Scientist: The target is the DUF4136 domain-containing protein from Bryocella elongata.

Target sequence: MWRLCLLVLLLPLCAQAHAQAACPWMTNGTAAKALGGDVTVIVRVSGGAGTCDFLRDAGKGSEGRTPEESDRLMIQVSPLPPKECVTGEPVVGIGEDSLYCTSTFDGMQREIIRGRVRETYFVVILSSDTKGATSRTTARANLEQAAEQIAGNLF

Starting binder sequence: EPFTVYQQRGGDAVTVEFDPATATFRMDAENPALFRDLERQLRRARTLDQFLRITEDYFRDLIRRPR

A model of the two together, with the target as the first chain:
Amino acid sequence: MWRLCLLVLLLPLCAQAHAQAACPWMTNGTAAKALGGDVTVIVRVSGGAGTCDFLRDAGKGSEGRTPEESDRLMIQVSPLPPKECVTGEPVVGIGEDSLYCTSTFDGMQREIIRGRVRETYFVVILSSDTKGATSRTTARANLEQAAEQIAGNLF
Amino acid sequence: EPFTVYQQRGGDAVTVEFDPATATFRMDAENPALFRDLERQLRRARTLDQFLRITEDYFRDLIRRPR
Repeated sequence: MWRLCLLVLLLPLCAQAHAQAACPWMTNGTAAKALGGDVTVIVRVSGGAGTCDFLRDAGKGSEGRTPEESDRLMIQVSPLPPKECVTGEPVVGIGEDSLYCTSTFDGMQREIIRGRVRETYFVVILSSDTKGATSRTTARANLEQAAEQIAGNLF
Repeated sequence: EPFTVYQQRGGDAVTVEFDPATATFRMDAENPALFRDLERQLRRARTLDQFLRITEDYFRDLIRRPR
């Protein structure tokens, strides 16, 4: 009959144990919010370190884009200090020694947070091909939310 | 250490794990037919660098295709 009362408590664990924990450090939902739509995710990991790339889908009927042509959120987690954002504005309350930076690369605006949790470094980069003053405030808030999630998963 | 690559685009997800010690891989795909060519290419990979290049090229090409 409904031995499922106990199975209901176990079903989330069993049914989701091997689902698709795509990125170990951040959900697709957080990326979709930051990028304003559905995402394709590519994860490359070994030994608790690696990268997650979230690419904003162009929508149905759009023709091929490379990752470089897409609005993108990239995460890197490593025991080695990242090269990005070595100077920047301190960020309080997200990991340790965290910095916020902006840059422009190849026509893309980049919002960057780097930080550390214990001996693990992270960097998160939000790239877009369009920027306005109002969208920059939203972009930073979304980036901080992502960084909080990443830092929380590194504890 | 085994190296894992995962991609998800809509309902089409794939995981590939490469073991550099044995130069072997395992693949688990929601839609295996979509990744049959990837599997064929990966059978020829002998190094981690080849594995990573093959997966990167295939996933970039897949993203370019219209949906």

Colleague: Every structure and effect on binding here is a computational judgment of a modelled interface, with nothing measured.

Scientist: The first variant changes the binder's tyrosine 6 to valine and glutamate 56 to aspartate. Tyr6 lies against target Ala22 and Val43, pairing backbones with Val43, while Glu56 grazes target Arg44. Does predicted binding drop?

Colleague: No, it holds steady, so the parent sequence stays. Val6 keeps those contacts, suggesting the ring is dispensable. Asp56 forms a salt bridge with Arg44, without net benefit.

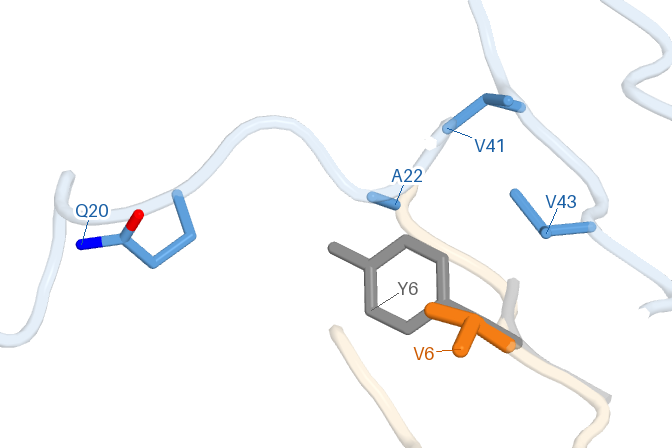
Tyrosine 6 to valine near target Ala22 and Val43, with the old side chain gray, the new one orange and target residues blue. Here and below, any dashes link polar atoms that lie close in one sampled model; the description keeps to bonds found in a majority of the models.

Scientist: Now pair tyrosine 6 to valine with isoleucine 63 to tyrosine. Ile63, on the binder's second helix, touches target Thr40, Ile42 and Leu55. Is the modelled effect on affinity enhancing, neutral or detrimental?

Colleague: Enhancing, and both mutations enter the parent sequence. Val6 still pairs with Val43. Tyr63 leaves Ile42 but reaches target Thr66, Pro67 and Ser70, hydrogen bonding to Ser70 and the Arg56 backbone. Binder Gln8 also gains a hydrogen bond to target Asn28. The hydroxyl-tipped ring may suit this partly polar patch, though its contribution isn't isolated.

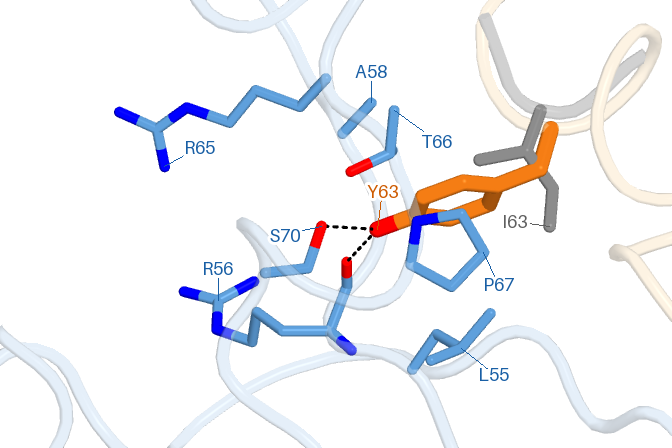
Isoleucine 63 to tyrosine among target Leu55, Arg56, Thr66, Pro67 and Ser70.

Scientist: Do glutamine 7 to isoleucine and valine 16 to isoleucine make the binder less effective in the model? Gln7, in the first strand, touches target Thr40; Val16, in the second, has no lasting target contact.

Colleague: No, more effective, and both are carried forward. Ile7 meets target Ile42, as binder Val5 now does, while Ile16 makes no contact. A nonpolar cluster around Ile42 is a plausible reason, although Ile16 could help through the fold.

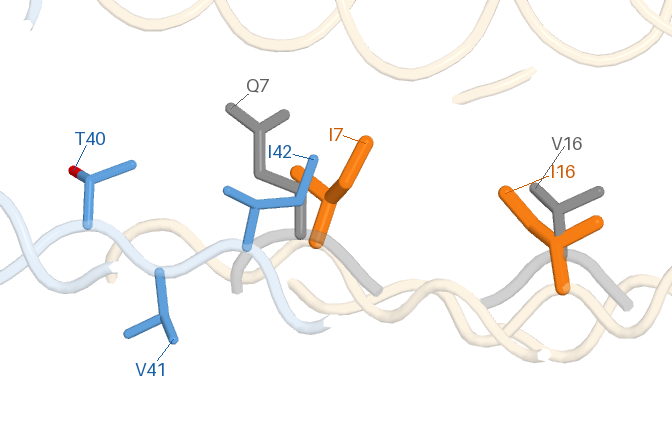
Glutamine 7 to isoleucine and valine 16 to isoleucine, with target Thr40, Val41 and Ile42.

Scientist: Take glutamine 8 to leucine with alanine 13 to proline. Gln8 bonds to target Asn28 and pairs backbones with Val41; Ala13 is off the interface. Is predicted binding increased, decreased or unchanged?

Colleague: Decreased. Leu8 keeps the backbone pairing, but its side chain cannot hydrogen bond to Asn28. Proline may also distort the binder's second strand, so either could be responsible.

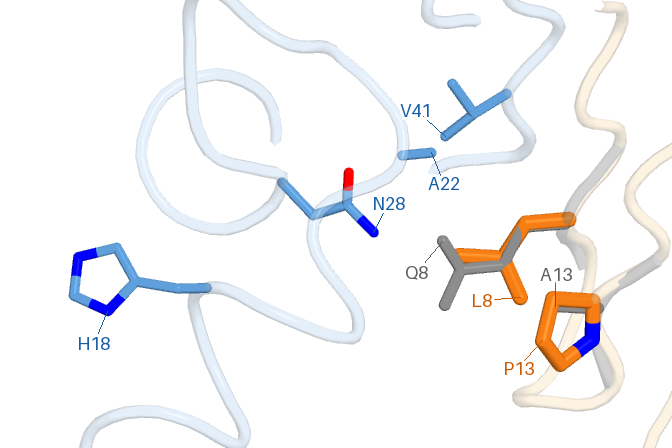
Glutamine 8 to leucine and alanine 13 to proline, with target Asn28 and Val41.

Scientist: Judge threonine 4 to aspartate with valine 5 to glutamine. Thr4 pairs backbones with target Val45, and Val5 rests on Ile42. Does computed binding drop?

Colleague: Yes, sharply. Asp4 retains the pairing, while Gln5 trades Ile42 for a hydrogen bond with target Arg44. That probably thins the nonpolar cluster, and aspartate is also a poor strand former.

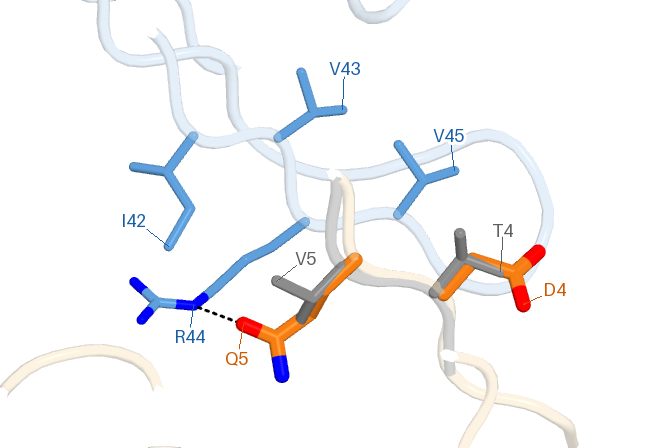
Threonine 4 to aspartate and valine 5 to glutamine beside target Ile42, Arg44 and Val45.

Scientist: How would you classify phenylalanine 3 to valine with aspartate 28 to valine? Phe3 covers target Arg44, Val45 and Ser46; binder Asp28, in the third strand, makes no steady contact.

Colleague: Neutral for predicted affinity, so neither is adopted. Val3 touches only Ser46, and Val28 stays off the interface. The ring's broader coverage seems to add little.

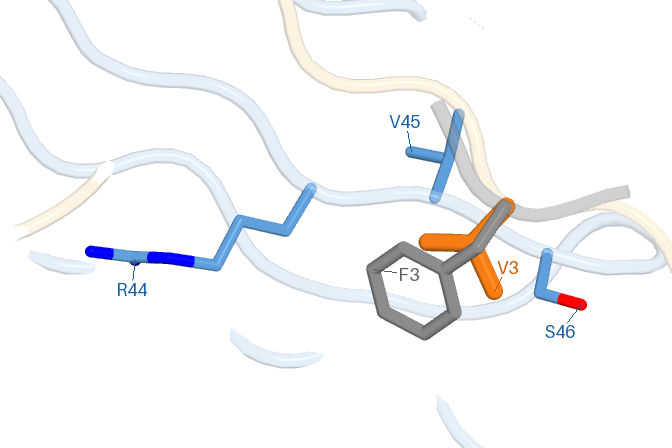
Phenylalanine 3 to valine beside target Arg44, Val45 and Ser46.

Scientist: Does aspartate 28 to glutamate with phenylalanine 59 to isoleucine weaken modelled binding? Phe59 reaches from the second helix to target Thr40, Val41, Ile42 and Leu55.

Colleague: Yes, greatly. Glu28 makes no contact, and Ile59 keeps only Ile42. Binder Val5 and Ile7 lose Ile42, and Arg60 loses target Pro67. The large ring probably organizes the surrounding packing in a way isoleucine cannot.

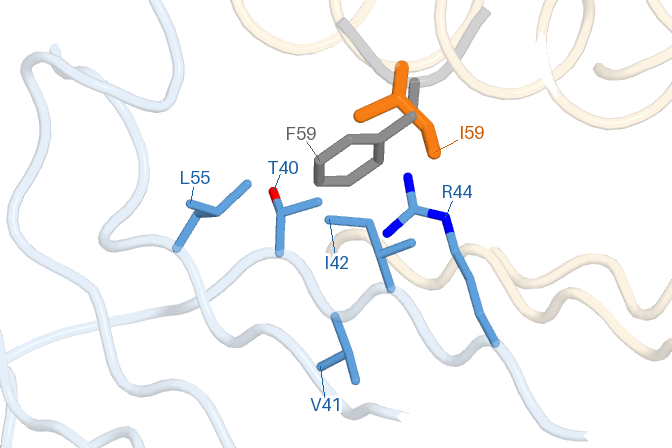
Phenylalanine 59 to isoleucine facing target Thr40, Val41, Ile42 and Leu55.

Scientist: Next are the binder's aspartate 28 to asparagine and arginine 64 to lysine. Arg64, late in the second helix, touches target Gly64 and bonds to it backbone to backbone. Is predicted binding increased, decreased or unchanged?

Colleague: Essentially unchanged. Binder Asn28 makes no contact. Lys64 preserves the Gly64 interactions and adds target Thr66, so another long, positive side chain appears to serve equally well.

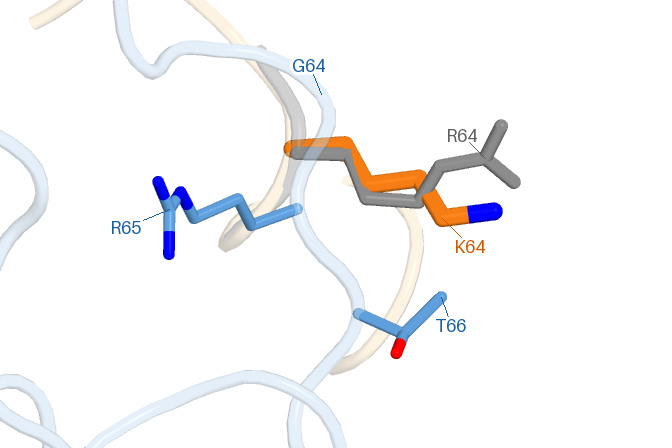
Arginine 64 to lysine beside target Gly64, Arg65 and Thr66.

Scientist: Consider proline 2 to glutamine and glutamate 30 to aspartate, both in loops. Pro2's backbone bonds to target Ser46; Glu30 is off the interface. Does computed binding drop?

Colleague: No, it stays level. Gln2 makes the same bond, presumably because it needs no particular side chain. Binder Glu1 also bonds to Ser46, and Asp30 makes no contact.

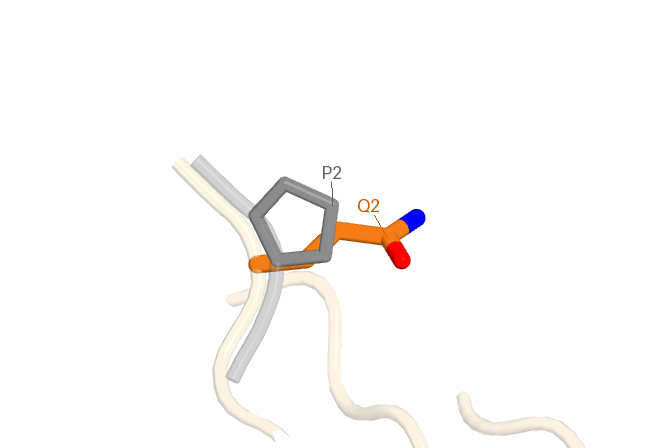
Proline 2 to glutamine, with no target residue near enough to draw.

Scientist: Now combine phenylalanine 3 to valine, at the Arg44 to Ser46 stretch of the target, with arginine 43 to glutamate. Binder Arg43, in the first helix, has no steady target contact. Enhancing, neutral or detrimental?

Colleague: Neutral in the prediction. Val3 only brushes Val45 and Ser46, again suggesting the ring is optional. The charge reversal is probably tolerated because it lies outside the interface.

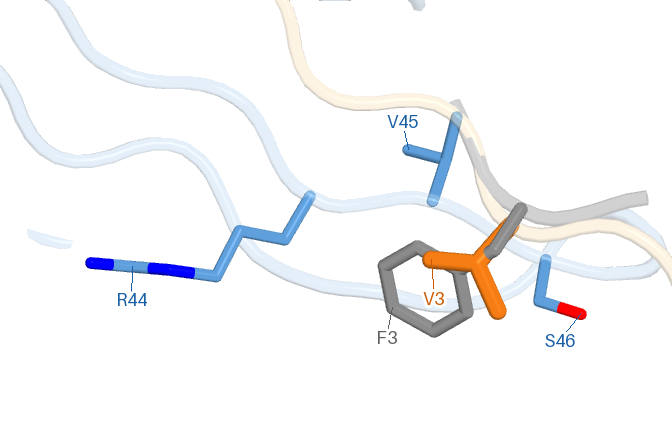
Phenylalanine 3 to valine alongside target Arg44, Val45 and Ser46.

Scientist: Do threonine 4 to asparagine and glutamate 56 to aspartate make the binder less effective? Thr4 pairs with target Val45, and in this parent sequence Glu56 forms a salt bridge with Arg44.

Colleague: No, it's predicted to be about equally effective. Both interactions survive, likely because one uses the backbone and the other accepts either acidic side chain.

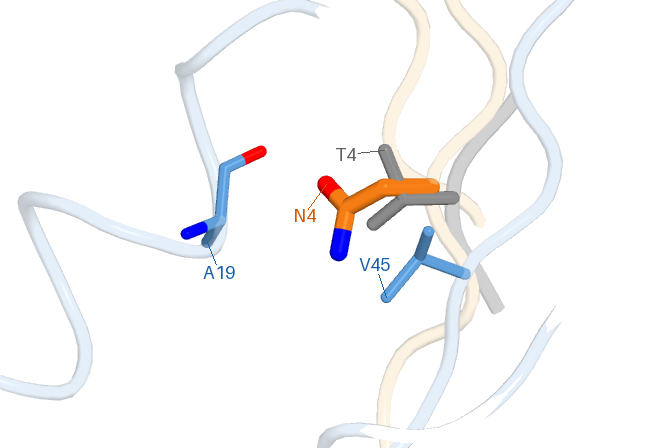
Threonine 4 to asparagine near target Ala19 and Val45.

Scientist: Classify the binder's tyrosine 63 to histidine with proline 66 to tyrosine. Tyr63 spans target Thr40, Leu55 and Arg65 through Pro67, bonding to Arg56 and Ser70. Pro66, in the tail, touches target Glu63.

Colleague: Predicted binding is decreased. His63 retains only Leu55 and the Arg56 bond, and Tyr66 loses hold of the target. Binder Arg9 gains a salt bridge with target Asp57, but that apparently cannot offset the lost packing.

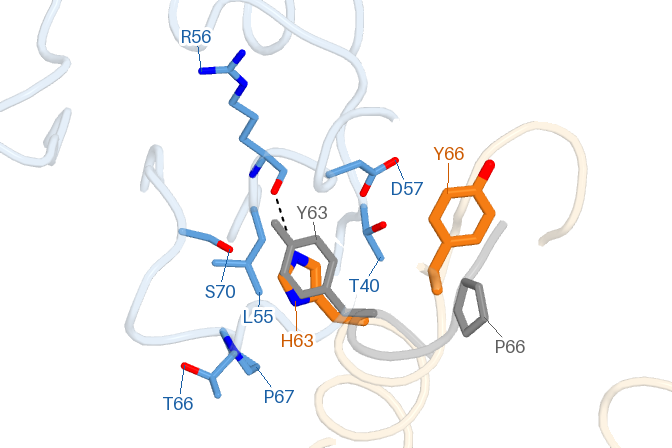
Tyrosine 63 to histidine and proline 66 to tyrosine, with target Leu55, Arg56, Pro67 and Ser70.

Scientist: Judge glutamate 30 to aspartate with arginine 60 to glutamine. Arg60, on the second helix, lies against target Pro67 and forms a salt bridge with Glu68. Does modelled binding drop?

Colleague: Yes, it drops. Gln60 still touches Pro67 but has no charge to pair with Glu68. Since Asp30 makes no contact and was tolerated earlier, the missing salt bridge is the likely cause.

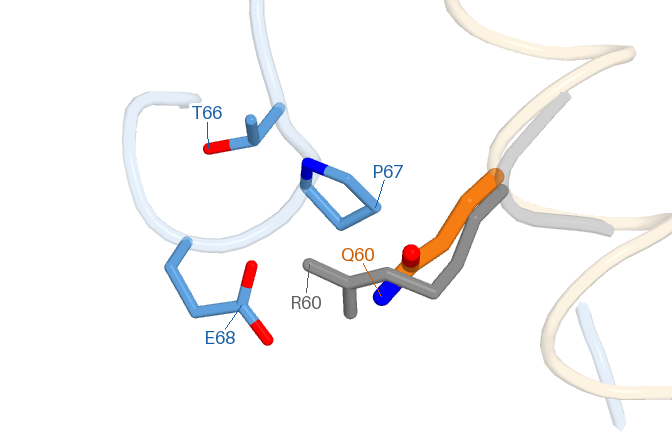
Arginine 60 to glutamine beside target Thr66, Pro67 and Glu68.

Scientist: What about arginine 9 to leucine with arginine 64 to phenylalanine? Arg9 rests on target Thr40, and Arg64 holds Gly64. Enhancing, neutral or detrimental?

Colleague: Strongly detrimental to predicted affinity. Leu9 keeps Thr40, while Phe64 leaves Gly64 for target Arg65, Thr66 and Pro67. Binder Phe59 and Tyr63 lose their packing against Val41 and Ser70, respectively. Two greasy replacements may unsettle this polar edge, but the contacts don't show which matters.

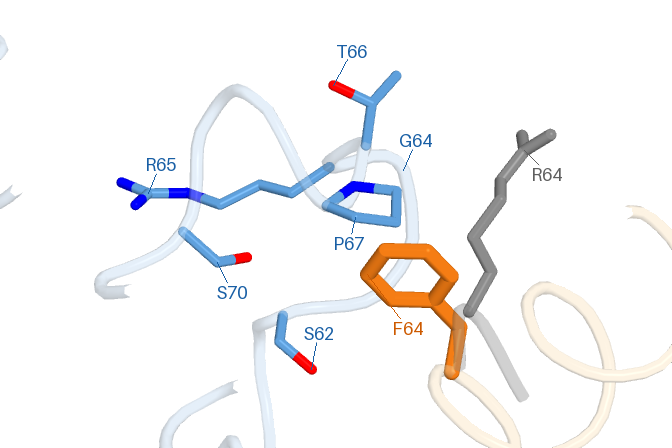
Arginine 64 to phenylalanine near target Gly64, Arg65, Thr66 and Pro67.

Scientist: Do isoleucine 7 to glycine and tyrosine 63 to valine make the binder less effective? Ile7 sits on target Ile42, and Tyr63 stretches from Leu55 to Ser70.

Colleague: Yes, far less effective in the model. Gly7 merely skims target Val41. Val63 keeps Thr40 and Leu55 and bonds to the Ala58 backbone, but misses Thr66 and Pro67. Binder Phe59 loses packing, and Arg60 its salt bridge. Shrinking both side chains probably leaves gaps, and glycine may loosen the strand.

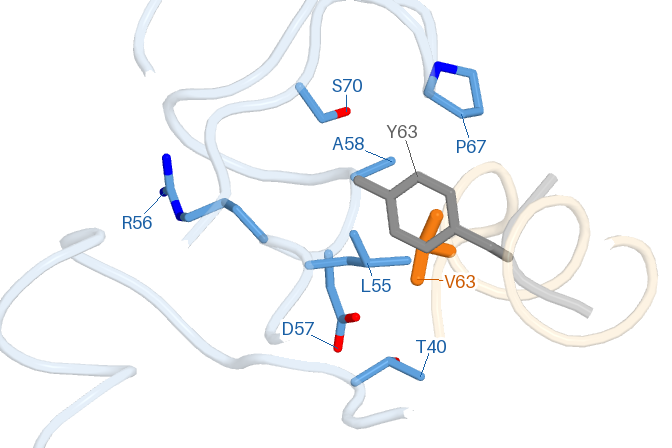
Tyrosine 63 to valine among target Thr40, Leu55, Ala58 and Pro67.

Scientist: Take alanine 29 to threonine, in a loop off the interface, with arginine 64 to tyrosine, at the contact with target Gly64. Is computed binding increased, decreased or unchanged?

Colleague: About unchanged. Thr29 makes no contact, and Tyr64 exchanges Gly64 for target Pro67. Binder Tyr63 gains target Ala58 but loses Thr40 and the Arg56 bond. So the Gly64 bond looks dispensable, and its loss alone cannot explain the Phe64 variant.

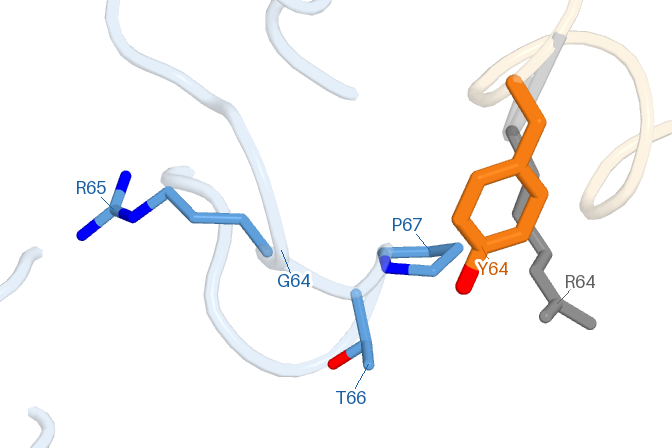
Arginine 64 to tyrosine near target Gly64, Thr66 and Pro67.

Scientist: Judge threonine 4 to phenylalanine with arginine 9 to glutamine, at the contacts with target Val45 and Thr40, respectively. Does predicted binding drop?

Colleague: No, it holds steady. Phe4 keeps the backbone pairing, and Gln9 both touches Thr40 and hydrogen bonds to it. Position 9 apparently needs no positive charge.

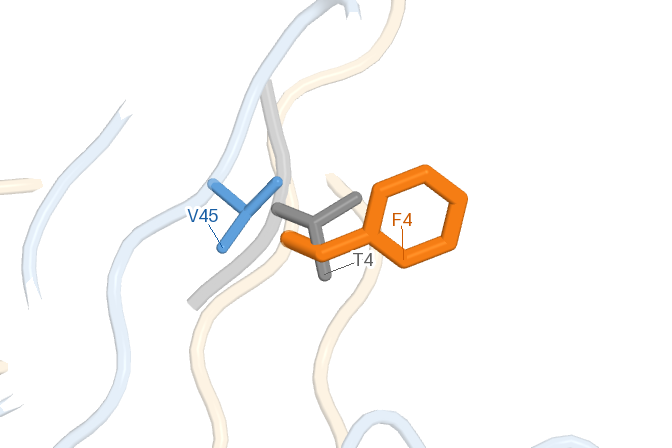
Threonine 4 to phenylalanine beside target Val45.

Scientist: Classify threonine 4 to valine with tyrosine 63 to isoleucine. Thr4 pairs with target Val45, while Tyr63 packs broadly and bonds to Arg56 and Ser70.

Colleague: Neutral for modelled affinity. Val4 keeps the pairing. Ile63 loses both hydrogen bonds yet covers target Thr40, Leu55, Thr66 and Pro67, a span that histidine and valine lacked. Packing may therefore matter more than the hydroxyl, which cautions against crediting the earlier gain to tyrosine alone.

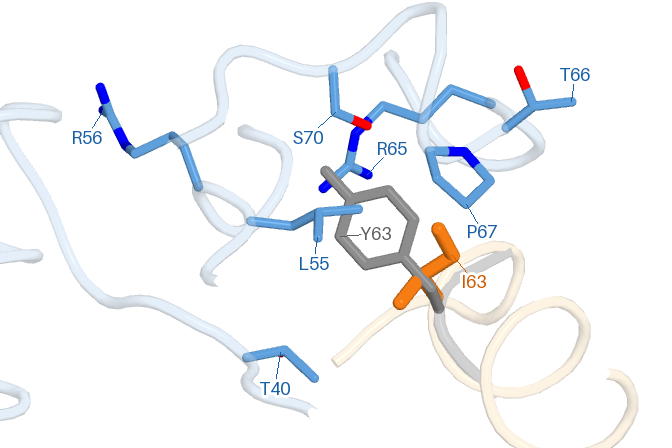
Tyrosine 63 to isoleucine among target Thr40, Leu55, Thr66 and Pro67.

Scientist: Which design comes out best overall?

Colleague: The parent sequence carrying tyrosine 6 to valine, glutamine 7 to isoleucine, valine 16 to isoleucine and isoleucine 63 to tyrosine. It is predicted to bind far better than the starting design, with a confidently modelled interface.

Final binder sequence: EPFTVVIQRGGDAVTIEFDPATATFRMDAENPALFRDLERQLRRARTLDQFLRITEDYFRDLYRRPR

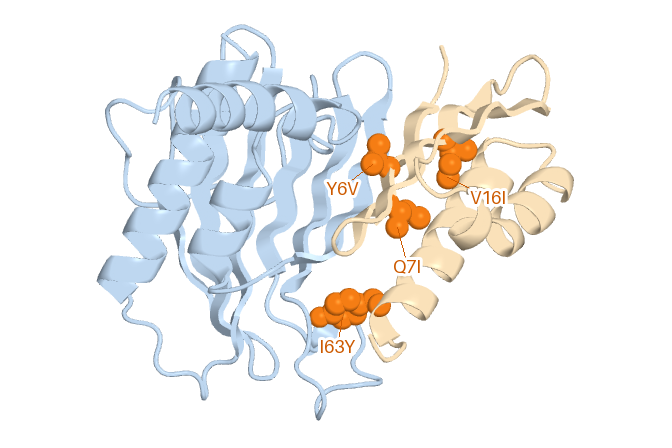
The whole final complex, with the target pale blue, the binder pale orange and side chains that differ from the start as orange spheres.

Scientist: So what does this target want from a binder?

Colleague: The predictions favor a strand whose positions 4, 6 and 8 pair backbones with target Val45, Val43 and Val41. Around target Ile42, they favor branched nonpolar residues at binder positions 5 and 7 and phenylalanine at 59. Position 63 does best with tyrosine or isoleucine, reaching from target Leu55 to Pro67. The preferred polar contacts are binder Arg60 with target Glu68 and, less certainly, binder Gln8 with target Asn28. Binder positions 2, 3, 4, 28 and 30 accept several side chains, and 56 takes either acid.

The predictions argue against shrinking the side chains at 7, 59 and 63 or removing the charge at 60. They also disfavor Asp4 with Gln5, Leu8 with Pro13, and Leu9 with Phe64. Since mutations always come in pairs here, each single-position preference remains an inference.